The target is a rubredoxin from Sutterella, or possibly one domain of it; rubredoxins are small iron-binding proteins that typically carry electrons. The binder was a nanobody of 118 residues, numbered here sequentially along its chain.

Target sequence: MNDNEVSDDVLPTSLSGSDVSDGLDRLMRARITPEMHMQCKVCWFVYDPEEGLPEFGIEPGTPFNDLPEDWTCPECGHPKASFIPAEGF

Starting nanobody: QVQLQESGGGLVQAGGSLRLSCAASAAGITFNNMGWYRQAPGKERAAAAAAWRNGYTYAADSVKGRFTISRDNAKNTVYLQMNSLKPEDTAVYYCAALTSSRPLKKYWGQGTQVTVSS

Backbone model:
Amino acid sequence: MNDNEVSDDVLPTSLSGSDVSDGLDRLMRARITPEMHMQCKVCWFVYDPEEGLPEFGIEPGTPFNDLPEDWTCPECGHPKASFIPAEGF
Amino acid sequence: QVQLQESGGGLVQAGGSLRLSCAASAAGITFNNMGWYRQAPGKERAAAAAAWRNGYTYAADSVKGRFTISRDNAKNTVYLQMNSLKPEDTAVYYCAALTSSRPLKKYWGQGTQVTVSS
């Protein structure tokens, strides 16, 4: 139940994947633009909105935030929440 | 145009340490992500540790506390300090890097063998 609705983790750290705070994820997702490329933080698959994923029924031009909440990385199966911006760092 | 060169692998006794290095030769290209994947015998390649250009890092639970990743952005080089090595850390370690500007592409090194004997 921790949910870390108030993050106890330090944001810019050498955290393990299981220690990444919800606050960091929310902050990064809140800044997602419709054209932004998003990367899986585990396998680094890049979702390109301009291309979409037509083979999975996601047409070109679909912003990352419009992907279903149960969408998973097509390469490694990690959830949508594992994605962070691949640009703007 | 982009080449990743790993070094530092080898044979080590359990409990020992190794330091891997990976230098990217890529004129004019910067990388958001640099890091390491590993593939143990009979297993799929899996992420071990990664460092983002802005200082964020990731480490798999199996290596947390034992492996430390760092990078030198000026040299396009990432380092993996591996301490308290165990036989189950035996794997080919692959450097990987994701470019910071479009087109966003992931590049792989050739791999370096790490063997931990008991």

The site lay on strands and loops around the target's Trp44, with nonpolar Val42, Val46, Ile84 and Phe89 among polar His37, Gln39, Lys41 and Glu87. Every structure and outcome below was computed, and none was measured. Each trial mutated the parent sequence, the best nanobody up to that point, and was compared with it.

## Trial 1: Position 97

The first mutation was alanine 97 to glutamate, in CDR3, where the alanine only grazed the target's Trp44. The variant was predicted to bind worse and could not be placed reliably on the target. A longer, charged side chain may have fitted poorly at the base of the loop.

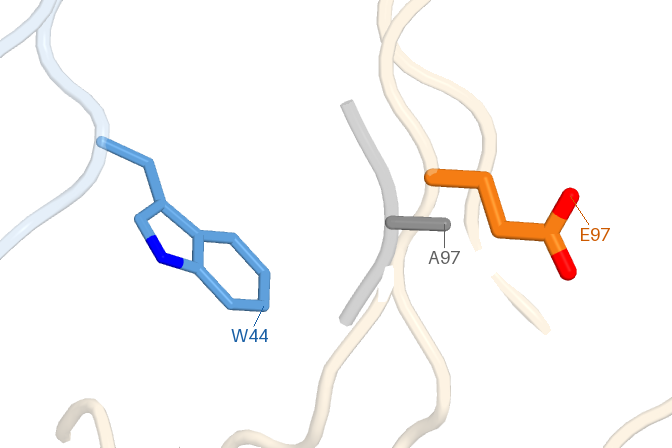
Alanine 97 to glutamate near the target's Trp44, with the old side chain gray, the new one orange and target residues blue. Here and below, any dashes link polar atoms that lie close in one sampled model; the text counts only contacts that most of the models share.

## Trial 2: Positions 35, 55 and 56

This trial combined glycine 35 to valine, glycine 55 to leucine and tyrosine 56 to glycine. The glycines had brushed the target's Trp44 and Thr13, respectively, and the tyrosine had rested against its Leu24. Predicted binding weakened greatly, and no clear complex emerged. Glycine permits tight spaces and unusual backbone angles, so either replacement could have caused strain.

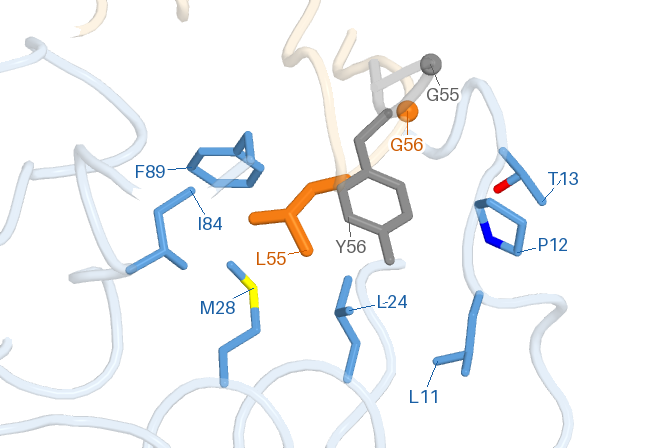
Tyrosine 56 to glycine and glycine 55 to leucine, overlaid on the parent's pose near the target's Thr13 and Leu24.

## Trial 3: Positions 50 and 104

Alanine 50 to tyrosine was paired with leucine 104 to valine. The alanine had sat against the target's Trp44, while the leucine reached its His37, Val46 and Ala86. The modelled interface deteriorated, leaving the binding geometry uncertain. Tyrosine may have crowded the tryptophan, or the shorter valine may have fallen short of its partners.

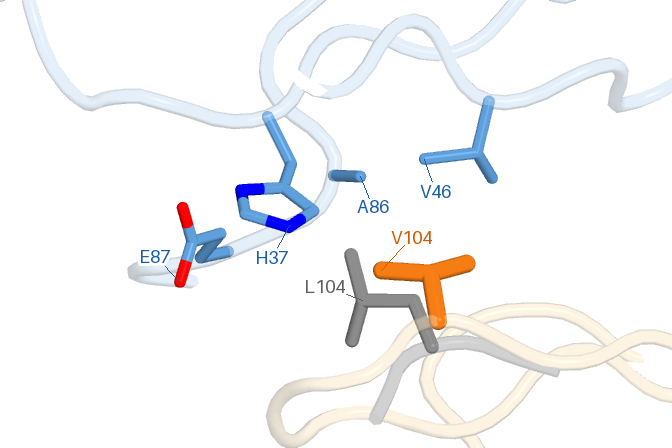
Leucine 104 to valine, overlaid on the parent's pose beside the target's His37, Val46 and Ala86.

## Trial 4: Position 97

Alanine 97 to asparagine put a neutral amide at the position that skimmed the target's Trp44. It was predicted to weaken binding and gave no dependable complex. Since glutamate had also fared worse, size or polarity seemed a likelier problem than charge alone.

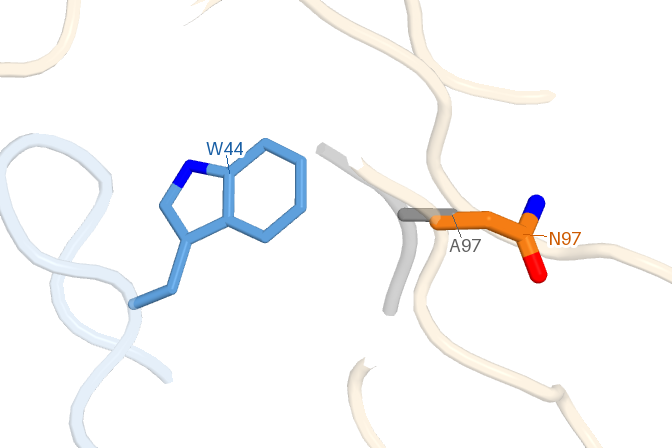
Alanine 97 to asparagine beside the target's Trp44.

## Trial 5: Position 58

Tyrosine 58 to leucine replaced a CDR2 ring in light contact with the target's Leu15 and Val42. The variant was predicted to bind worse, with no well-defined placement. Such marginal contacts did not explain the loss.

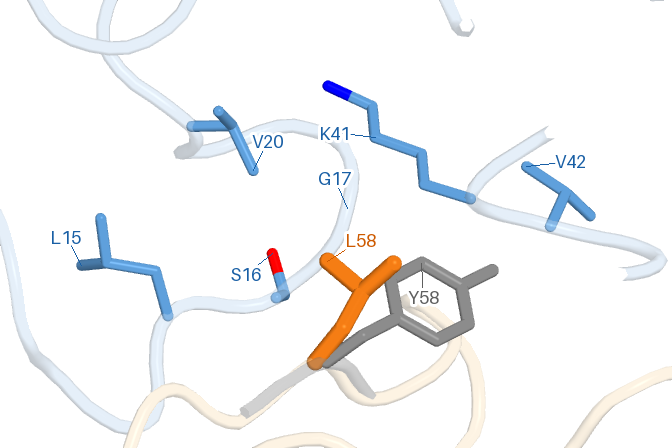
Tyrosine 58 to leucine, overlaid on the parent's pose near the target's Leu15, Lys41 and Val42.

## Trial 6: Positions 50 and 52

Here alanine 50 to tyrosine, next to the target's Trp44, came with tryptophan 52 to glutamate. The binder's tryptophan had lain across the target's Lys41, Ile84 and Phe89. The modelled interface deteriorated, and the nanobody found no convincing position. Glutamate might in principle pair with lysine, but it offers little to nonpolar neighbours; crowding by the tyrosine was also possible.

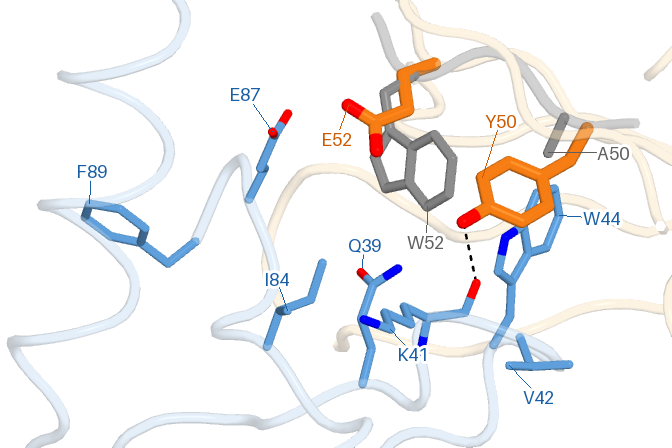
Tryptophan 52 to glutamate and alanine 50 to tyrosine near the target's Lys41, Trp44, Ile84 and Phe89.

## Trial 7: Position 52

Tryptophan 52 to asparagine, made alone, changed the residue covering the target's Lys41, Ile84 and Phe89. The mutation was predicted to weaken binding, and the complex became uncertain. A small amide probably could not replace the broad ring against those side chains, including the hydrocarbon stem of the lysine.

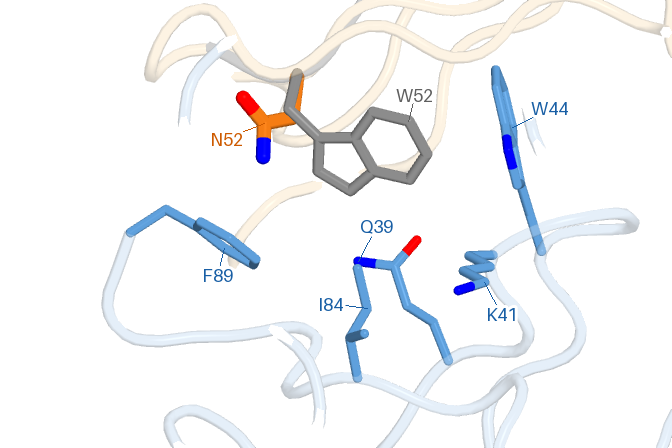
Tryptophan 52 to asparagine, overlaid on the parent's pose by the target's Lys41, Ile84 and Phe89.

## Trial 8: Position 33

In CDR1, asparagine 33 to tyrosine altered a residue that hydrogen-bonded to the target's Gln39 and leaned on its Trp44. Predicted binding was worse, and no reliable arrangement appeared. The space beside the tryptophan may have been too tight for another ring.

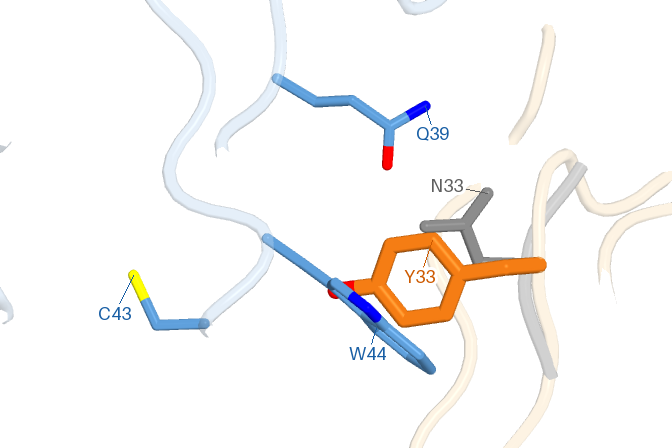
Asparagine 33 to tyrosine, overlaid on the parent's pose near the target's Gln39 and Trp44.

## Trial 9: Position 102

Arginine 102 to histidine changed a well-connected CDR3 residue. The arginine had formed a salt bridge with the target's Glu87 and hydrogen bonds to its His37 and the backbone of Glu35. The variant was predicted to bind far better and became the parent sequence.

The histidine made no lasting target contact, but the nanobody shifted. Its Trp52 gained a hydrogen bond to the target's Gln39, and both Trp52 and Asn32 met the target's Glu87. Its Asn32 left the target's Ala86 and Phe89, and its Tyr37 lost a bond to the target's Cys43 backbone. The gain probably came from this repositioning.

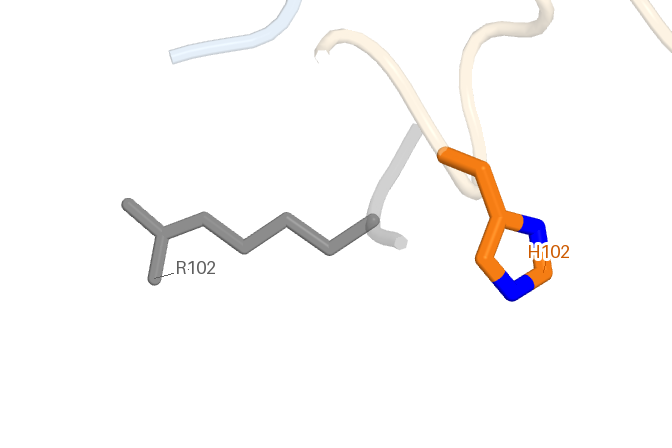
Arginine 102 to histidine, with the old binder overlaid on the new pose and no target residue close enough to draw.

## Trial 10: Positions 33, 53 and 56

The mutations were asparagine 33 to methionine, arginine 53 to tyrosine and tyrosine 56 to phenylalanine. The binder's Asn33 still met the target's Gln39 and Trp44, and the backbone of Arg53 bonded to the target's Glu87. Tyr56 now touched the target's Met28, Ile84 and Lys41, hydrogen-bonding to the lysine. The modelled interface deteriorated sharply, with no trustworthy placement. Lost polar groups or added bulk at position 33 could have been responsible.

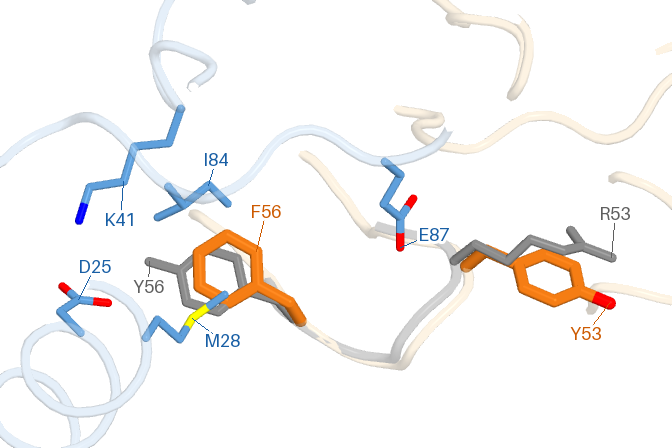
Tyrosine 56 to phenylalanine and arginine 53 to tyrosine, overlaid on the parent's pose near the target's Met28, Lys41 and Glu87.

## Trial 11: Positions 33, 52 and 96

Asparagine 33 to threonine joined tryptophan 52 to leucine and alanine 96 to phenylalanine. The asparagine and alanine had touched the target's Trp44, the asparagine and tryptophan had bonded to its Gln39, and the tryptophan had covered its Lys41, Ile84 and Glu87. The variant was predicted to bind far worse and yielded no clear complex. Leucine cannot donate the ring's hydrogen bond, and phenylalanine may have been too bulky.

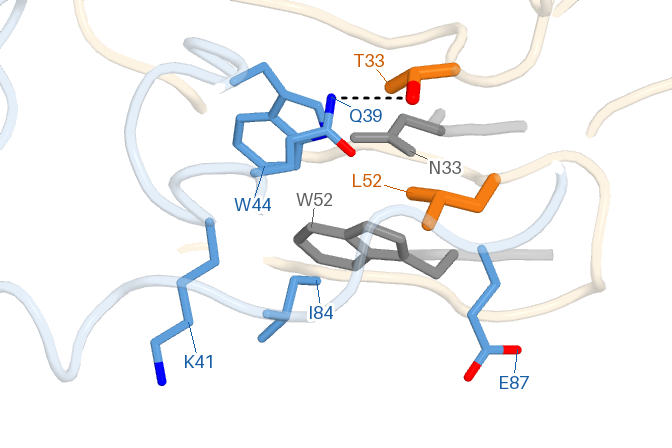
Tryptophan 52 to leucine and asparagine 33 to threonine around the target's Gln39, Lys41 and Trp44.

## Trial 12: Positions 53 and 56

Arginine 53 to isoleucine was combined with tyrosine 56 to aspartate. The arginine's backbone had bonded to the target's Glu87, and the tyrosine had lain against its Met28, Lys41 and Ile84. Together they were predicted to weaken binding greatly, leaving the orientation unresolved. Branched isoleucine may have disturbed CDR2, although neither mutation was tested alone.

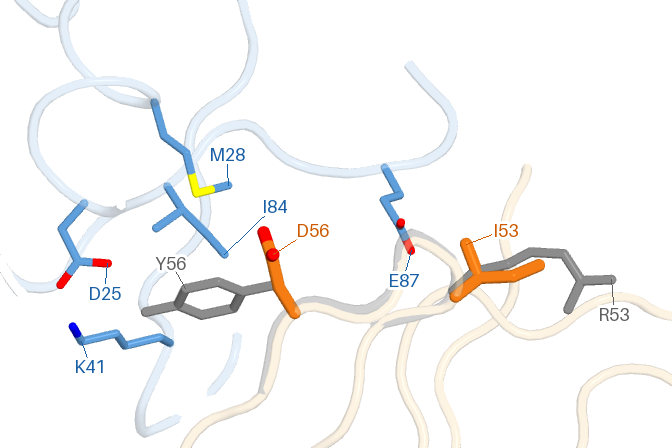
Tyrosine 56 to aspartate and arginine 53 to isoleucine, overlaid on the parent's pose near the target's Met28, Lys41 and Glu87.

## Trial 13: Positions 52 and 53

Tryptophan 52 to arginine accompanied arginine 53 to isoleucine. Both old residues had contacted the target's Glu87, and the tryptophan also its Gln39, Lys41 and Ile84. Modelled binding was much worse, with no credible complex. Besides removing the ring, the pair may have put a positive charge too near the target's lysine.

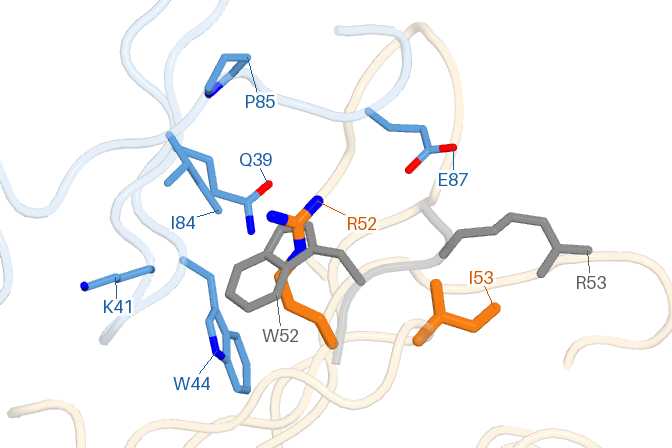
Tryptophan 52 to arginine and arginine 53 to isoleucine near the target's Gln39, Lys41, Ile84 and Glu87.

## Trial 14: Positions 33, 56 and 98

This trial made asparagine 33 to proline, tyrosine 56 to aspartate and leucine 98 to glutamine. The asparagine and leucine had flanked the target's Trp44, with the asparagine bonded to its Gln39; the tyrosine had met its Met28, Lys41 and Ile84. Predicted binding was essentially unchanged, and the parent sequence was kept.

Proline and glutamine both stayed against Trp44, and glutamine bonded to its backbone and to Gln39, perhaps making up for the asparagine. Aspartate only brushed Ile84. The binder's Asn32 and Asn54 gained hydrogen bonds to the target's Glu87 as Trp52 and Arg53 lost touch with it. Aspartate 56 was thus tolerable here, casting more suspicion on isoleucine 53 in trial 12.

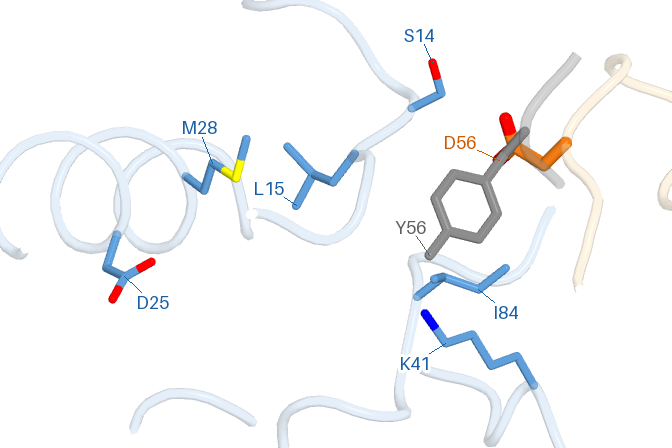
Tyrosine 56 to aspartate near the target's Met28, Lys41 and Ile84.

## Trial 15: Position 96

Alanine 96 to leucine enlarged a CDR3 side chain lying against the target's Trp44. The modelled interface deteriorated severely, and the nanobody could not be positioned with confidence. As with phenylalanine in trial 11, there was probably too little room, even for a nonpolar group.

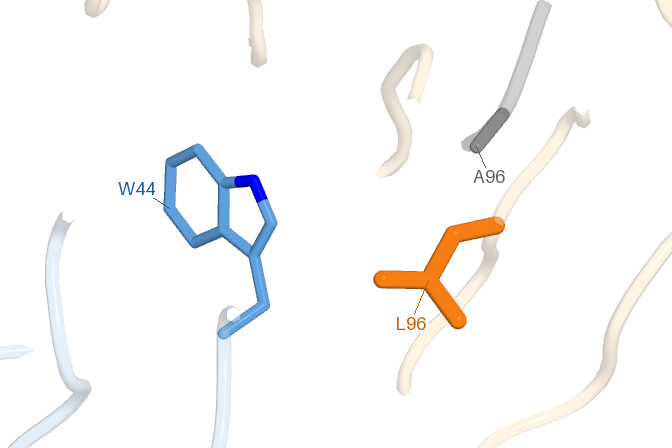
Alanine 96 to leucine beside the target's Trp44.

## Trial 16: Positions 52, 97 and 103

Tryptophan 52 to leucine was tried with alanine 97 to serine and proline 103 to phenylalanine. The tryptophan had engaged the target's Gln39, Lys41, Ile84 and Glu87, the alanine had grazed its Trp44, and the proline had touched its Phe89. The variant was predicted to bind much worse, with no settled geometry. Losing the tryptophan was a plausible cause, though removing proline could also have loosened CDR3.

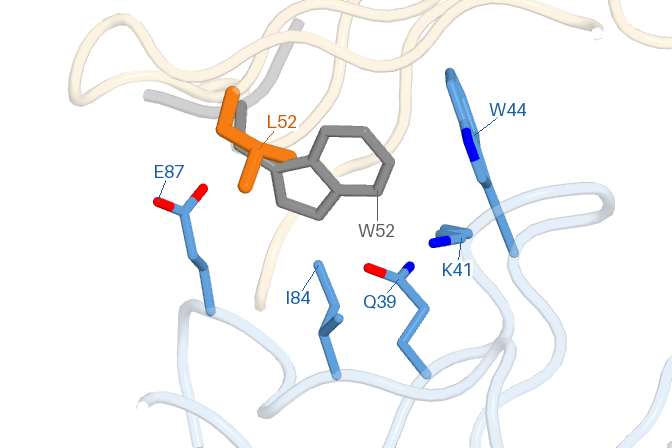
Tryptophan 52 to leucine, overlaid on the parent's pose by the target's Gln39, Lys41, Ile84 and Glu87.

## Trial 17: Positions 33, 56 and 100

Asparagine 33 to proline came with tyrosine 56 to serine and serine 100 to alanine. The asparagine had contacted the target's Gln39 and Trp44, and the tyrosine its Met28, Lys41 and Ile84; the serine had no regular partner. The combination was predicted to strengthen binding, and all three mutations entered the parent sequence.

Proline rested on Trp44, Ser56 made no persistent contact, and Ala100 brushed the target's Phe89. The target's Glu87 gained a hydrogen bond from the binder's Asn32 and contact with Asn54, while losing Trp52 and Arg53. Compact, rigid proline may have steadied CDR1, but no mutation could be credited alone.

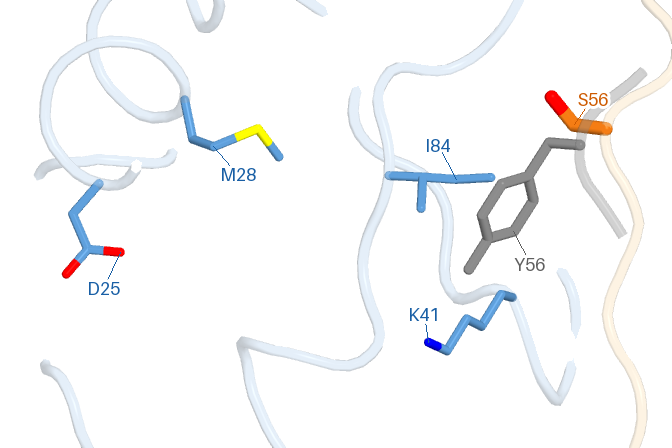
Tyrosine 56 to serine near the target's Met28, Lys41 and Ile84.

## Trial 18: Positions 33 and 104

Proline 33 to leucine was paired with leucine 104 to asparagine. The proline had sat on the target's Trp44, and the leucine between its Val46 and Phe89. Predicted binding weakened greatly.

Leu33 still touched Trp44, while Asn104 left Phe89, met the target's Phe45 and Val46, and bonded to the Val46 backbone. The binder's Trp52 lost the target's Lys41, and its Tyr37 switched backbone partner from the target's Val42 to Cys43. Bulk at 33 or polarity at 104 may have nudged the nanobody into a poorer fit.

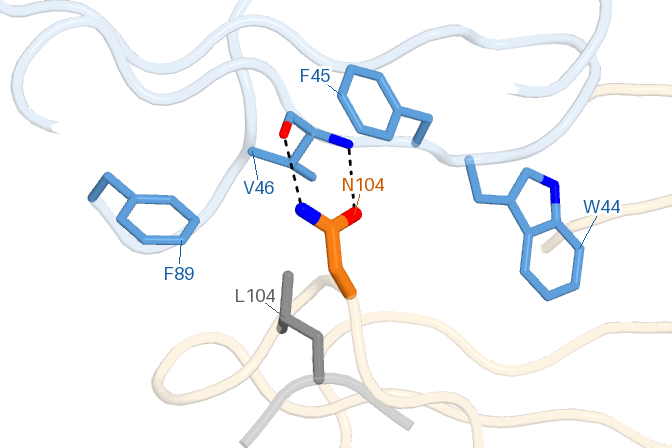
Leucine 104 to asparagine among the target's Trp44, Phe45, Val46 and Phe89.

## Trial 19: Positions 54 and 102

Asparagine 54 to serine was combined with histidine 102 to arginine. The asparagine had touched the target's Glu87 and bonded to it through the backbone, while the histidine had come to rest on the target's Phe89. The modelled interface improved, and both mutations were kept.

Ser54 hydrogen-bonded to Glu87, which the binder's Trp52 also touched again. Arg102 bonded to the target's His37 and formed a salt bridge with its Asp48, rather than with Glu87 as at the start. Arginine's value therefore seemed to depend on the pose, although the serine may have supplied some or all of the gain.

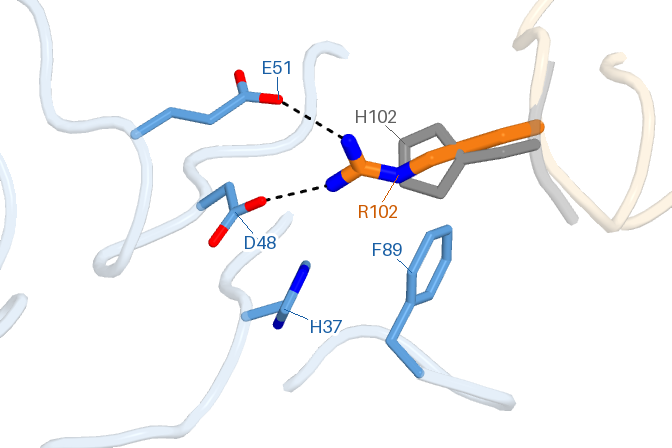
Histidine 102 to arginine near the target's His37, Asp48 and Phe89.

## The resulting nanobody

Trial 19 gave the best design overall, with a confidently modelled interface and far better predicted binding than the start. Its net mutations were asparagine 33 to proline, asparagine 54 to serine, tyrosine 56 to serine and serine 100 to alanine.

Final nanobody: QVQLQESGGGLVQAGGSLRLSCAASAAGITFNPMGWYRQAPGKERAAAAAAWRSGSTYAADSVKGRFTISRDNAKNTVYLQMNSLKPEDTAVYYCAALTASRPLKKYWGQGTQVTVSS

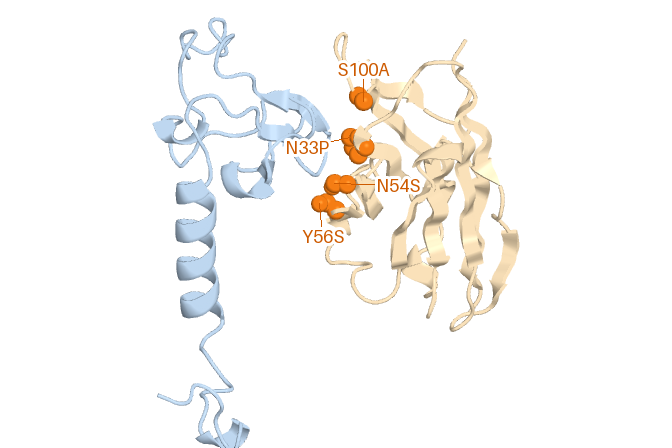
The whole final complex, with the target pale blue, the binder pale orange and side chains that differ from the start as orange spheres.

## What this target wants from a binder

The predictions favored a close fit around the target's Trp44, made by the binder's compact Pro33, Ala50 and Ala96 together with Tyr37, Leu98 and Lys106. They favored tryptophan at binder position 52, covering the target's Lys41 and Ile84 while bonding to Gln39, and leucine at 104 against the target's Val46 and Phe89.

Polar contacts completed the preferred model. The binder's Asn32 and Ser54 bonded to the target's Glu87, Tyr37 and Lys106 held the backbone of the target's Val42 and Cys43, and Arg102 suited the pose in which it reached the target's His37 and Asp48. Position 56 did not need a ring.

The predictions disfavored replacing the binder's Trp52 or Tyr58, adding bulk at 33 or 96, and placing larger polar residues at 97. Variants that enlarged Ala50 or changed Arg53 or Leu104 also fared worse, though always alongside other mutations.